# Designing a nanobody against a CENP-V/GFA domain protein

A single tryptophan stands out in this binding site, on a strand of the target with small, mostly apolar neighbors. The target is a CENP-V/GFA domain-containing protein from Gammaproteobacteria, and the sequence shown may be only one domain of it. The binder is a nanobody, which reaches its target mainly through three loops, CDR1, CDR2 and CDR3. Everything here, structures and effects alike, was computed by a prediction model rather than measured, and real binding may differ.

Target sequence: MVTGSCICNTIEFEVAGDDFEVVQCHCSKCRRITGSTADAMIVVPRNTLTWIKGLESISTYKSENGGGRSFCGNCGGPLPNEDGDVYWVPAGILNGDYKATVKAHIYVGSKLPWEEIGGSAPQYEENVT

Starting nanobody: QVQLVETGGGSVQAGDSLTLSCAASERGIIFITRGWYRQVPGKEREPVAALESMWGDTNYADSVEGRFTISRDNAKNTMYLRMSSLKPEDTAVYYCAALSISVNTGDSYYWGQGTQVTVSS

In silico complex, binder last:
């Protein structure tokens, strides 16, 4: 079990497992919603994530096209976001010892020009074509 | 193994509508993007519509914009292509495709077997 929380600890959750895959999305919306070079997300099956406390304080932004992100209503910290059968978990909010491997970088055609992407994970510029 | 399965193809008259469906054989698979492609015999496969999974953004080929709509139902893990105001030049085999990051296969790209759409004048 690996725990996670927002910075103010109003909202806490746990995830089963100790070895995770990270996807980094460099699209402009992911950069804007995080205020960073990319949104680094851990993907977990929905049934492996359990909310411990604070669900009533979750705030959600929904875009015009149905996508969205969840945040703590008190501190603004990013939270796991449910997408069908999985959660997208902000990679930086998990506690303790666990393994993580970057599986992919996506939408790298939209990355900031001053960013140099490290590592050997596959990089995808856009849609399947 | 993950498979994509298209349904909904058939023969219709010009001006009619059809809705194609694409379902994945397994749940818990993350699709980064999903799309519809088509191929007319003797021509290269061409993109028709794409859906970005994280934000729901859509992109269309100029020849179908305004007439076709791509959408998804996350609960059913199904993607749709609603085709309206069909023209004879829309006649093709339509394929769904998805980019996935599943570790189980090591294969990042998935294609369906295709479904025929025929539009008579």
């Amino acid at each position: 079990m690996v725990t996670g929380s927002c910075i103010c600890n109003t909202i806490e959750f746990e995830v089963a497992g100790d070895d995770f895959e990270v996807v980094q999305c460099h699209c402009s919306k992911c950069r804007r919603i995080t205020g960073s070079t990319a949104d680094a997300m851990i993907v977990v099956p929905r049934n492996t994530l359990t909310w411990i406390k604070g669900l009533e304080s979750i705030s959600t932004y929904k875009s015009e096209n149905g996508g969205g992100r969840s945040f703590c209503g008190n501190c603004g910290g990013p939270l796991p976001n449910e997408d069908g059968d999985v959660y997208w978990v902000p990679a930086g909010i998990l506690n303790g010892d666990y393994k993580a491997t970057v599986k992919a970088h996506i939408y790298v055609g939209s990355k900031l020009p001053w960013e140099e992407i490290g590592g050997s994970a596959p990089q995808y510029e856009e849609n399947v074509t | 193994q993950v498979q994509l399965v298209e349904t909904g193809g058939g023969s219709v008259q010009a001006g009619d509508s059809l809705t194609l469906s694409c379902a994945a054989s397994e749940r818990g698979i993350i699709f980064i993007t999903r799309g519809w492609y088509r191929q007319v015999p003797g021509k290269e496969r061409e993109p028709v519509a794409a859906l970005e999974s994280m934000w729901g953004d859509t992109n269309y080929a100029d020849s179908v914009e305004g007439r076709f709509t791509i959408s998804r139902d996350n609960a059913k893990n199904t993607m749709y292509l609603r085709m309206s105001s069909l023209k004879p030049e829309d006649t093709a085999v339509y394929y769904c495709a998805a980019l996935s990051i599943s570790v189980n296969t090591g294969d990042s790209y998935y294609w369906g077997q295709g479904t025929q759409v025929t539009v008579s004048s």

Residues are numbered sequentially along each chain, not by an antibody scheme. The tryptophan is the target's Trp88. Beside it lie Cys25, Cys30 and Met41. Farther along come a glycine-rich stretch (Gly66 to Gly68), the positively charged Lys29, and an edge formed by Lys103, Tyr124 and Val128.

In the starting model, the binder's Trp55 in CDR2 lay over the glycine-rich stretch, and its Asp57 formed a salt bridge with the target's Lys29. CDR3 covered the edge near Tyr124. Each variant below was compared with the reference, meaning the best design so far, and replaced it only if predicted to be better.

## 1. Met54, Ser108 and Tyr109

This variant put isoleucine in place of Met54 in CDR2, and phenylalanine in place of Ser108 and leucine in place of Tyr109 in CDR3. Together the changes were predicted to be beneficial, and the variant became the new reference. Met54 had touched the target's Cys30, Met41 and Trp88; Ile54 kept the last two and reached Cys25. Ser108 had made one hydrogen bond to Tyr124, whereas Phe108 lay against Val23, Lys103, Ala104 and Tyr124. Leu109 kept Val128 but gave up Tyr124. The broad new contact of Phe108 may explain much of the gain, though the three changes were not separated.

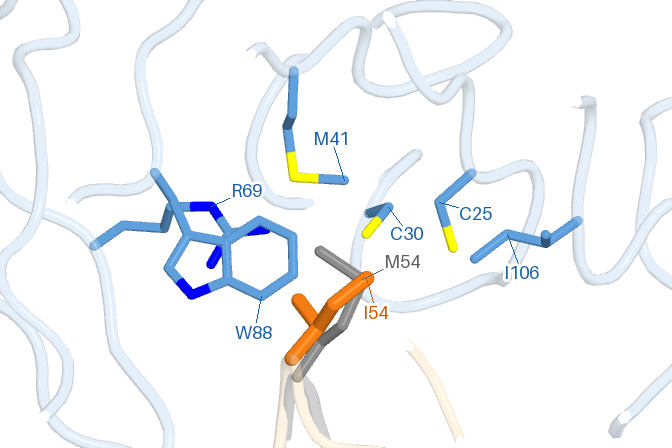
Isoleucine in place of Met54, near the target's Cys25, Met41 and Trp88; the old side chain is gray, the new one orange and the target's residues blue. Here and below, any dashes link polar atoms that lie close in one sampled model; the text goes by what most predictions agree on, which may be fewer bonds.

## 2. Gly56

Here alanine took the place of Gly56, next to Trp55 in CDR2. The change was predicted to be deleterious, so the reference stayed. Gly56 had only been near the target's Asn65, and Ala56 made firmer contact with it. In exchange, the neighboring Trp55 lost the hydrogen bond between its backbone and that of Gly67. Even one added methyl group may be too much in this tight turn.

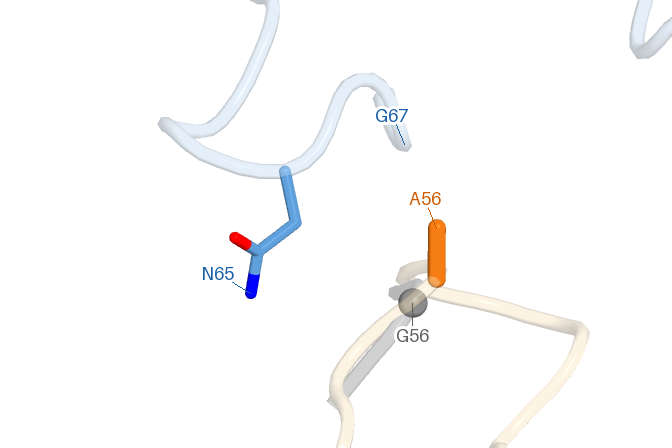
Alanine in place of Gly56, near the target's Asn65 and Gly67.

## 3. Ile30, Trp55 and Phe108

Three changes came together: valine in place of Ile30 in CDR1, aspartate in place of Trp55 in CDR2, and tyrosine in place of Phe108 in CDR3. The variant was predicted to be strongly deleterious and was set aside. Trp55 had covered the target's Lys29, Cys30, Ile33, Tyr61, Ser63, Arg69 and the glycines between; Asp55 kept only a backbone hydrogen bond, now to Gly68. Tyr108 lost every steady contact Phe108 had made, while Val30 still touched Val43. A small charged side chain cannot replace the broad aromatic surface of tryptophan, which is probably a large part of the loss.

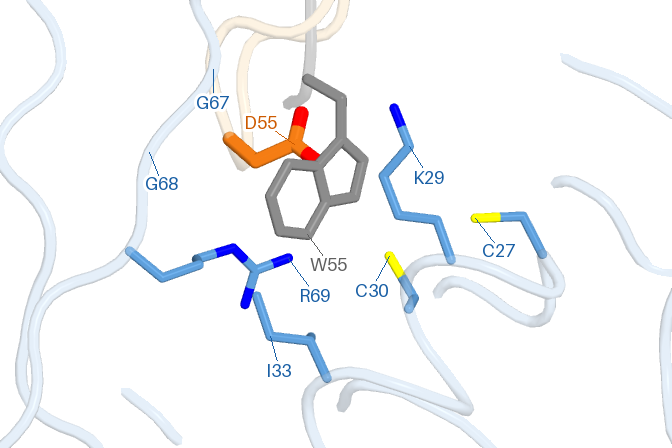
Aspartate in place of Trp55, near the target's Lys29, Cys30, Gly67 and Arg69.

## 4. Ala98

Arginine replaced Ala98, near the start of CDR3. This single change was predicted to be strongly deleterious, and the reference held. Ala98 had come only loosely near the target's Val128, and Arg98 made no steady contact at all. Around it, Leu99 let go of Tyr124, and the backbone of Gly106 lost its hydrogen bond to Lys103. A long, charged side chain probably does not fit where a small one sat, disturbing the rest of the loop.

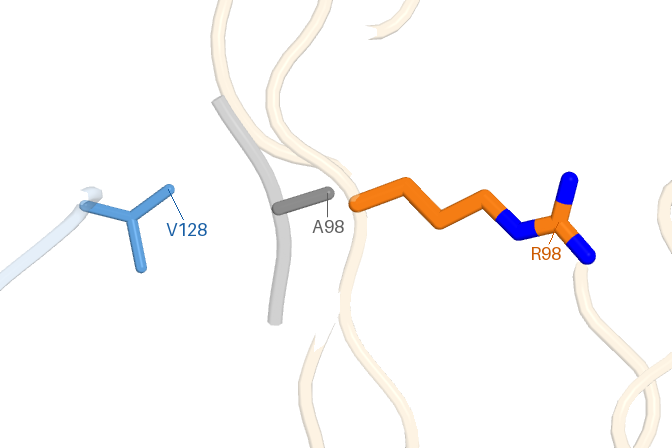
Arginine in place of Ala98, near the target's Val128.

## 5. Thr33, Ile54 and Phe108

This variant carried serine in place of Thr33 in CDR1, methionine in place of Ile54 and serine in place of Phe108, the last two restoring the starting residues. It was predicted to be deleterious and was not kept. Ser33 held on to Asn127 but lost its hydrogen bond to the target's Tyr107. Met54 touched the same three residues as Ile54: Cys25, Met41 and Trp88. Ser108 reached only Lys103, where Phe108 had also covered Val23, Ala104 and Tyr124. The shrunken contact at position 108 is a likely contributor, but the changes were not tested apart.

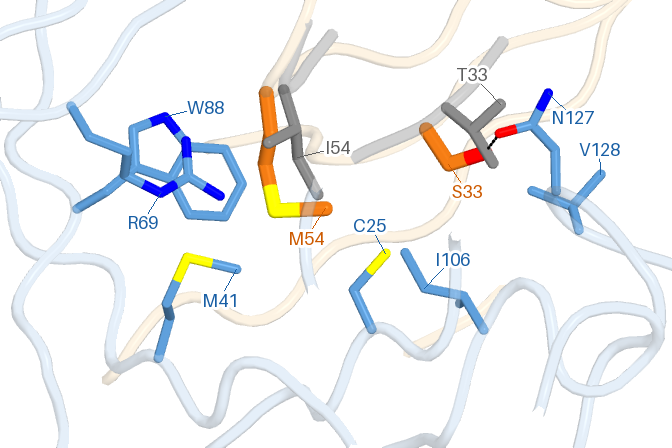
Methionine in place of Ile54 and serine in place of Thr33, near the target's Met41, Trp88 and Asn127.

## 6. Ile54, Ala97 and Phe108

The next set was valine in place of Ile54, aspartate in place of Ala97 in CDR3, and tryptophan in place of Phe108. The prediction was strongly deleterious, so the reference was unchanged. Val54 kept Trp88 but lost Cys25 and Met41. Asp97 gave up Ala97's contact with the target's Val128, which Tyr37 and Leu109 also lost. Trp108, though larger than Phe108, touched only Lys103 and Ala104. A negative charge beside the apolar Val128 is a plausible cause, but the shares of the three changes are unknown.

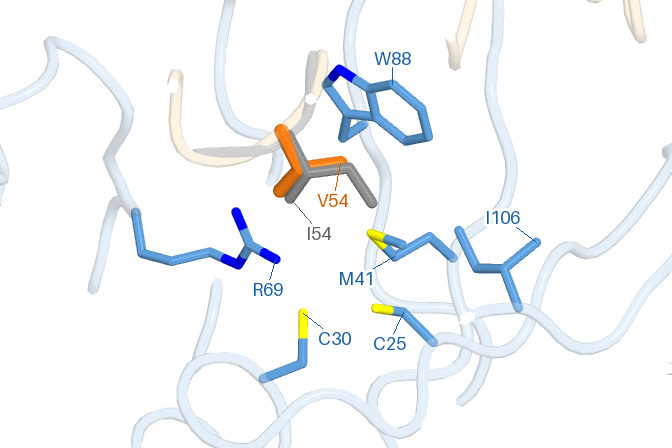
Valine in place of Ile54, near the target's Cys25, Met41 and Trp88.

## 7. Ile30, Ser53 and Phe108

In this variant, glycine stood in place of Ile30, proline in place of Ser53 in CDR2, and tyrosine in place of Phe108. It was predicted to be deleterious and went no further. Gly30 lost the contacts of Ile30 with the target's Val43 and Val86. Pro53 gained contact with Trp88, Ile106 and Asn127. Tyr108 kept Ala104 and Tyr124, added Ile106 and a hydrogen bond to Asn127, but lost Val23 and Lys103. Glycine has no side chain to cover the apolar patch at Val43 and Val86, which may have outweighed the new contacts.

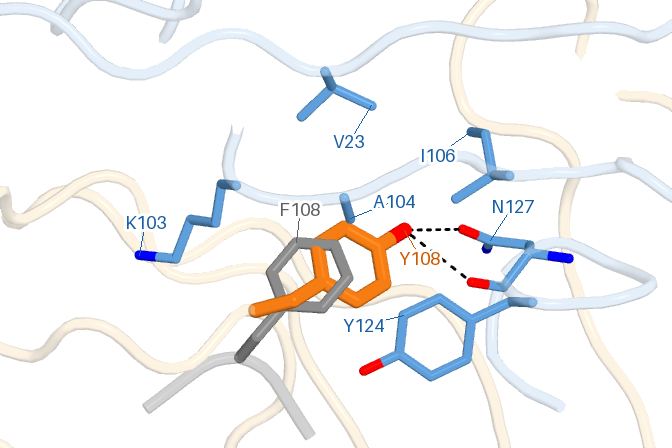
Tyrosine in place of Phe108, near the target's Ala104, Ile106, Tyr124 and Asn127.

## 8. Arg34, Leu99 and Asp107

Glycine replaced Arg34 in CDR1, while phenylalanine replaced Leu99 and proline replaced Asp107 in CDR3. This combination was predicted to be strongly deleterious, leaving the reference in place. Phe99 moved from the target's Tyr124 and Val128 to Val23, Ala104 and Ile106, and Pro107 gained contact with Glu21, Val23 and Lys103. Yet backbone hydrogen bonds disappeared at Gly34, Trp55 and Gly106. Glycine loosens a backbone and proline stiffens it, so the loops may no longer have held the shape those bonds needed.

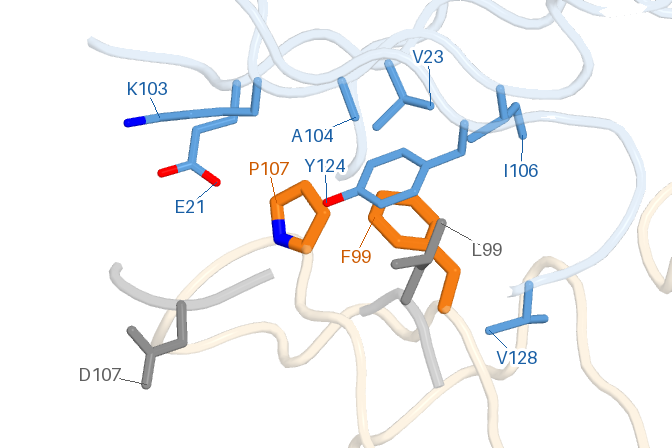
Phenylalanine in place of Leu99 and proline in place of Asp107, near the target's Val23, Lys103, Ala104 and Ile106.

## 9. Arg34

Methionine alone now replaced Arg34 in CDR1. The change was predicted to be beneficial, and the variant became the new reference. The one listed contact did not change: the backbone of residue 34 still formed a hydrogen bond to the target's Asn127. The contacts therefore do not explain the gain directly. Arg34's charge had no partner on the target, so an uncharged side chain may simply suit the position better.

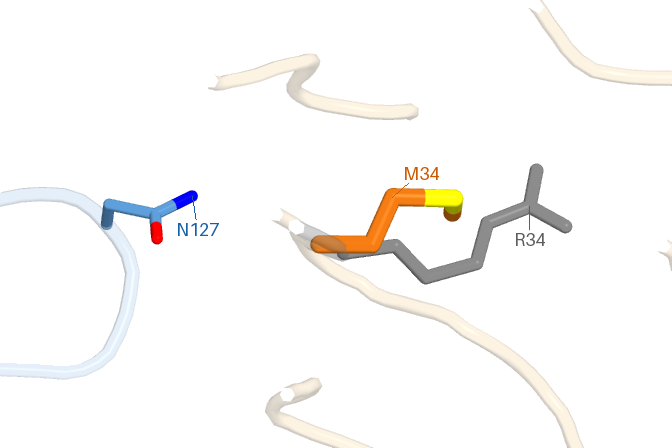
Methionine in place of Arg34, near the target's Asn127.

## 10. Asp57, Gly106 and Leu109

Glycine took the place of Asp57 in CDR2, with tyrosine in place of Gly106 and isoleucine in place of Leu109 in CDR3. The variant was predicted to be strongly deleterious and was dropped. Asp57 had paired with the target's Lys29 and formed a hydrogen bond to Asn65; Gly57 did neither. Tyr106 lost the backbone hydrogen bond to Lys103, and Ile109 exchanged Val128 for Tyr124. Losing the negative charge opposite Lys29 is probably costly, although the other two changes may share the blame.

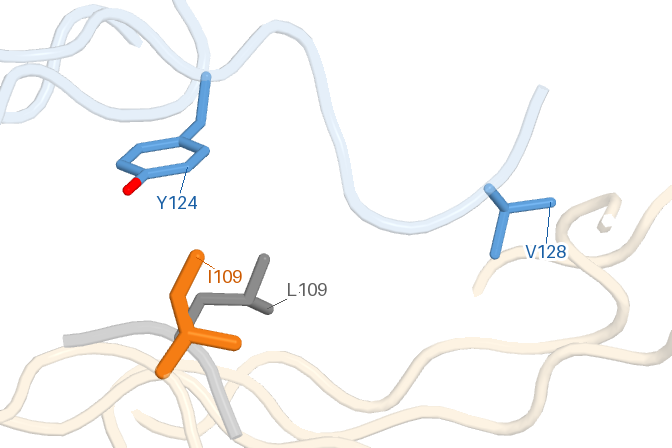
Isoleucine in place of Leu109, near the target's Tyr124 and Val128.

## 11. Ile30

Tyrosine alone replaced Ile30 in CDR1. The change was predicted to be neutral, so the reference was retained. Tyr30 kept the contacts with the target's Val43 and Val86 and added Trp88, along with hydrogen bonds to Asp83 and Trp88. These extra contacts brought no predicted gain. Tyrosine's ring can cover apolar residues much as isoleucine does, which may be why the exchange was tolerated.

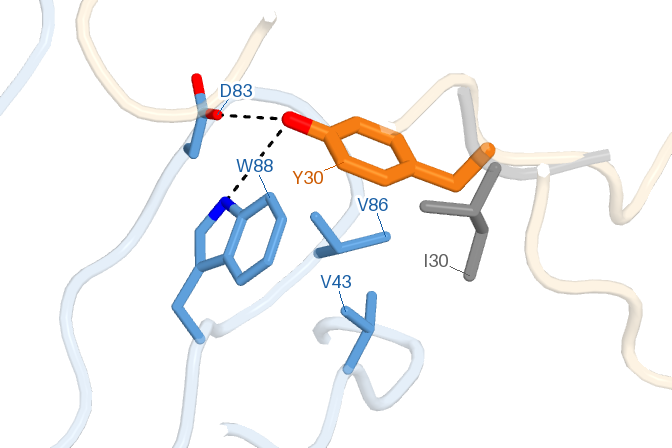
Tyrosine in place of Ile30, near the target's Val43, Asp83, Val86 and Trp88.

## 12. Ile30, Met34 and Glu52

Tyrosine in place of Ile30 returned, joined by valine in place of Met34 and aspartate in place of Glu52 in CDR2. The prediction was again neutral, and the reference did not change. Tyr30 touched the target's Val43, Pro45 and Val86. Val34 preserved the backbone hydrogen bond to Asn127. Asp52, one carbon shorter than Glu52, came only loosely near Tyr107. Each new residue resembles the old one in size or charge, or covers similar ground, so little may have been disturbed.

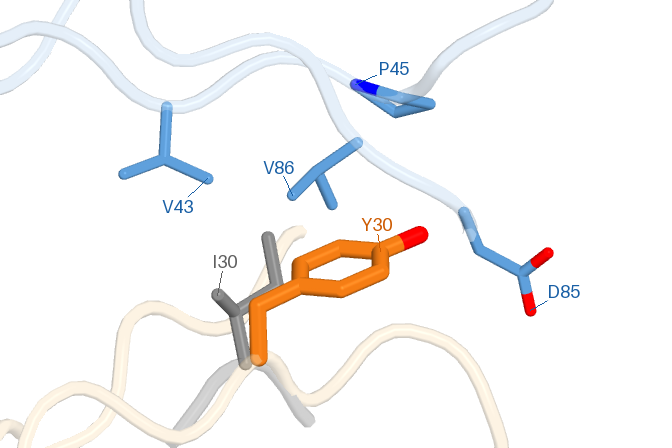
Tyrosine in place of Ile30, near the target's Val43, Pro45 and Val86.

## 13. Asp107

Tyrosine replaced Asp107 in CDR3. By itself this change was predicted to be deleterious, and the reference remained. Asp107 had sat loosely near the target's Lys103, and Tyr107 gained a backbone hydrogen bond to that same lysine. The new bond evidently did not compensate. One possible reason is the loss of a negative charge close to a positive one.

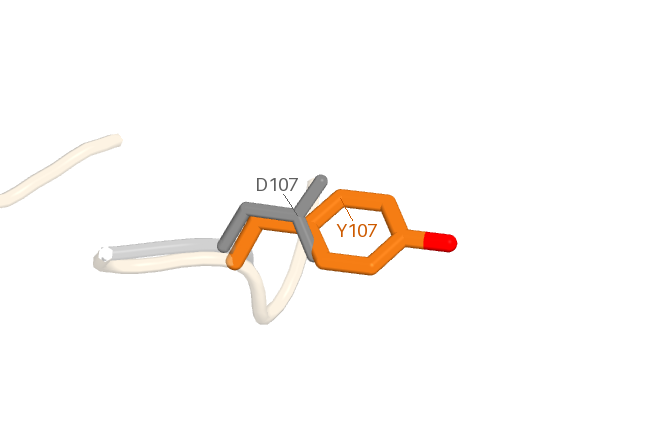
Tyrosine in place of Asp107, with no target residue close enough to be drawn.

## 14. Ile30, Thr105 and Gly106

This variant combined tyrosine in place of Ile30 with serine in place of Thr105 and aspartate in place of Gly106, both in CDR3. It was predicted to be beneficial and became the new reference. Tyr30 touched the target's Val86 but not Val43. Residue 105 made no steady contact before or after. Asp106 kept the backbone hydrogen bond to Lys103, though its charge lay near the like-charged Glu21. Elsewhere, the binder's Arg72 formed a salt bridge with Asp83, which may have helped. Since Tyr30 alone had been neutral, the gain probably depended on the CDR3 changes or on the combination.

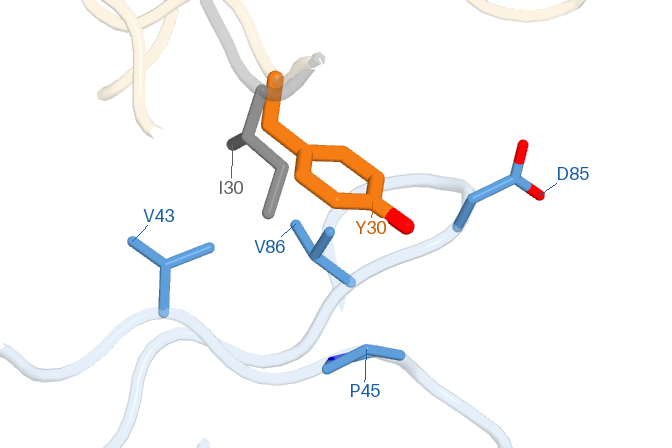
Tyrosine in place of Ile30, near the target's Val43, Pro45 and Val86.

## 15. Ile54

Glutamine alone replaced Ile54 in CDR2. The change was predicted to be neutral, so the reference was kept. Ile54 had touched the target's Cys25, Cys30, Met41 and Trp88; of these, Gln54 held only Trp88. It gained a hydrogen bond to Arg69 and a backbone-to-backbone one with Gly68. The new polar contacts may have paid for the lost apolar ones.

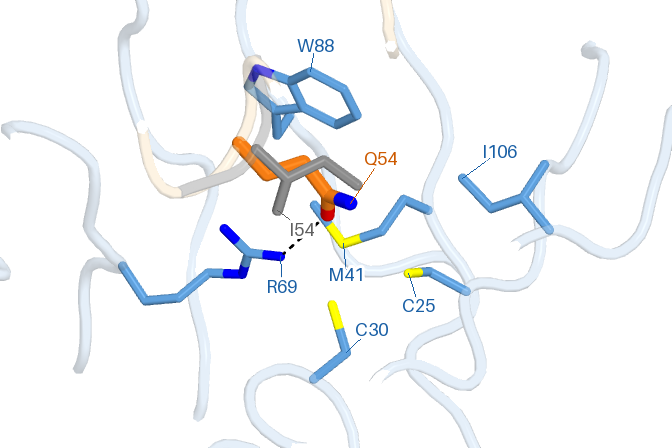
Glutamine in place of Ile54, near the target's Cys30, Met41, Arg69 and Trp88.

## 16. Tyr30, Ser53 and Ile101

Leucine replaced Tyr30, glycine replaced Ser53, and lysine replaced Ile101 in CDR3. The set was predicted to be strongly deleterious and was rejected. Leu30 actually touched more of the target, reaching Val43, Val44, Pro45 and Val86. Gly53 remained only loosely near its neighbors. Lys101 lost Ile101's contact with Val23 and hovered near Glu21 and Val43. A charged side chain is a poor substitute for an apolar one against valine, so Lys101 is a reasonable suspect, though not an isolated one.

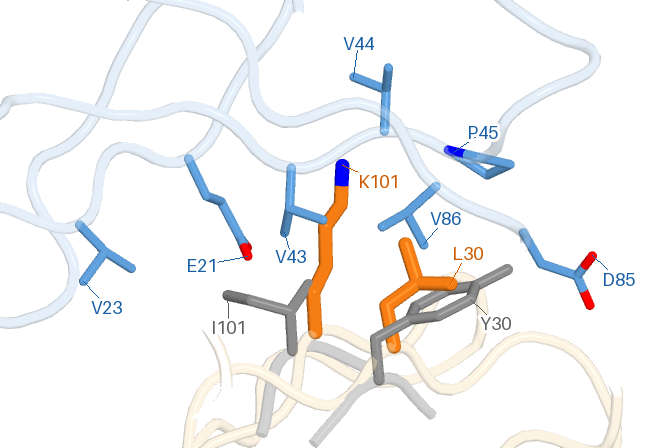
Leucine in place of Tyr30 and lysine in place of Ile101, near the target's Glu21, Val23, Val43 and Val86.

## 17. Ser53, Asn59 and Asp107

Aspartate stood in place of Ser53, tyrosine in place of Asn59 in CDR2, and tyrosine in place of Asp107. The prediction was strongly deleterious, and the reference stood. Asp53 placed its negative charge close to the target's Asp83. Tyr59 and Tyr107 made only loose approaches, to Tyr107 and Lys103 of the target respectively. Tyr37 also lost its hydrogen bond to Asn127. Repulsion between the two aspartates may have contributed, on top of the tyrosine at position 107 that had already been unfavorable alone.

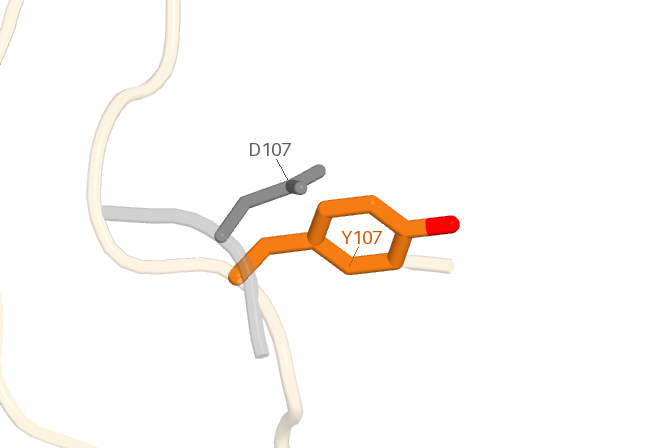
Tyrosine in place of Asp107, with no target residue close enough to be drawn.

## 18. Tyr30, Gly35 and Ala98

The last variant had phenylalanine in place of Tyr30, valine in place of Gly35 in CDR1, and proline in place of Ala98. It was predicted to be strongly deleterious, so the reference became the final design. The modelled binder shifted on the target, and none of the three new residues made steady contact. The hydrogen bonds of Thr33, Met34 and Tyr37 to Asn127 were lost. Bulkier valine and rigid proline may have upset the loops, but the shift prevents a closer reading.

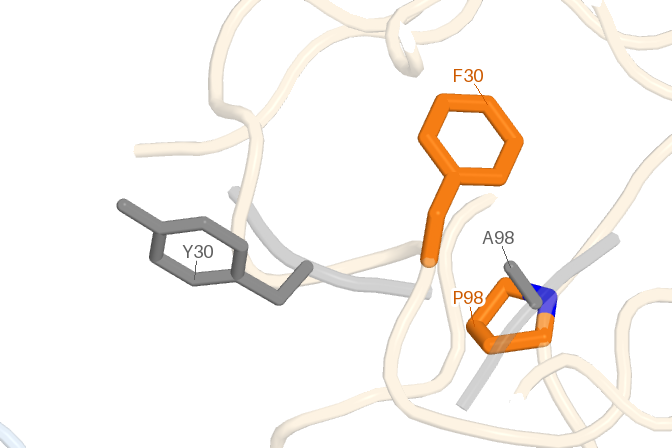
Phenylalanine in place of Tyr30 and proline in place of Ala98, with the old binder laid onto the new pose and no target residue close enough to be drawn.

## The final design

The best design was the variant from trial 14. It differs from the start by Tyr30, Met34, Ile54, Ser105, Asp106, Phe108 and Leu109, and is predicted to be a far better binder.

Final nanobody: QVQLVETGGGSVQAGDSLTLSCAASERGIYFITMGWYRQVPGKEREPVAALESIWGDTNYADSVEGRFTISRDNAKNTMYLRMSSLKPEDTAVYYCAALSISVNSDDFLYWGQGTQVTVSS

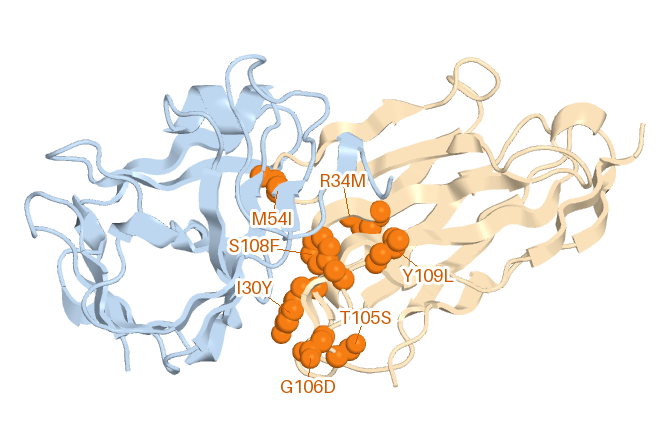
The whole final complex, with the target pale blue, the binder pale orange and the side chains that differ from the start shown as orange spheres.

## What this target wants from a binder

The predictions favor a broad aromatic side chain at position 55, over the target's Lys29, Cys30 and glycine-rich stretch, and a negative charge at position 57 to pair with Lys29. Both lessons rest on variants with several changes. Position 56 is clearer: glycine was preferred to alanine.

At position 54, near Trp88, isoleucine worked well, and glutamine matched it when tested alone. Contact with Trp88 persisted throughout, so an apolar residue is not strictly required.

In CDR3, phenylalanine at position 108 is the favored choice; serine, tyrosine and tryptophan appeared only in poorer variants after it was introduced, always with other changes. Position 98 should stay small, since arginine alone was strongly unfavorable. Position 107 favors aspartate near Lys103, and position 101 probably favors an apolar residue against Val23. Aspartate at position 106 belonged to a beneficial set, but its own effect is unknown.

In CDR1, position 34 favors uncharged methionine over arginine, and valine seemed tolerable. Isoleucine and tyrosine were equivalent at position 30.

What to avoid, on these predictions, is charge against the apolar patches, negative charge near Asp83, and changes that disturb the loop backbones holding Gly67, Lys103 and Asn127. Extra contacts alone were no guarantee of a better prediction.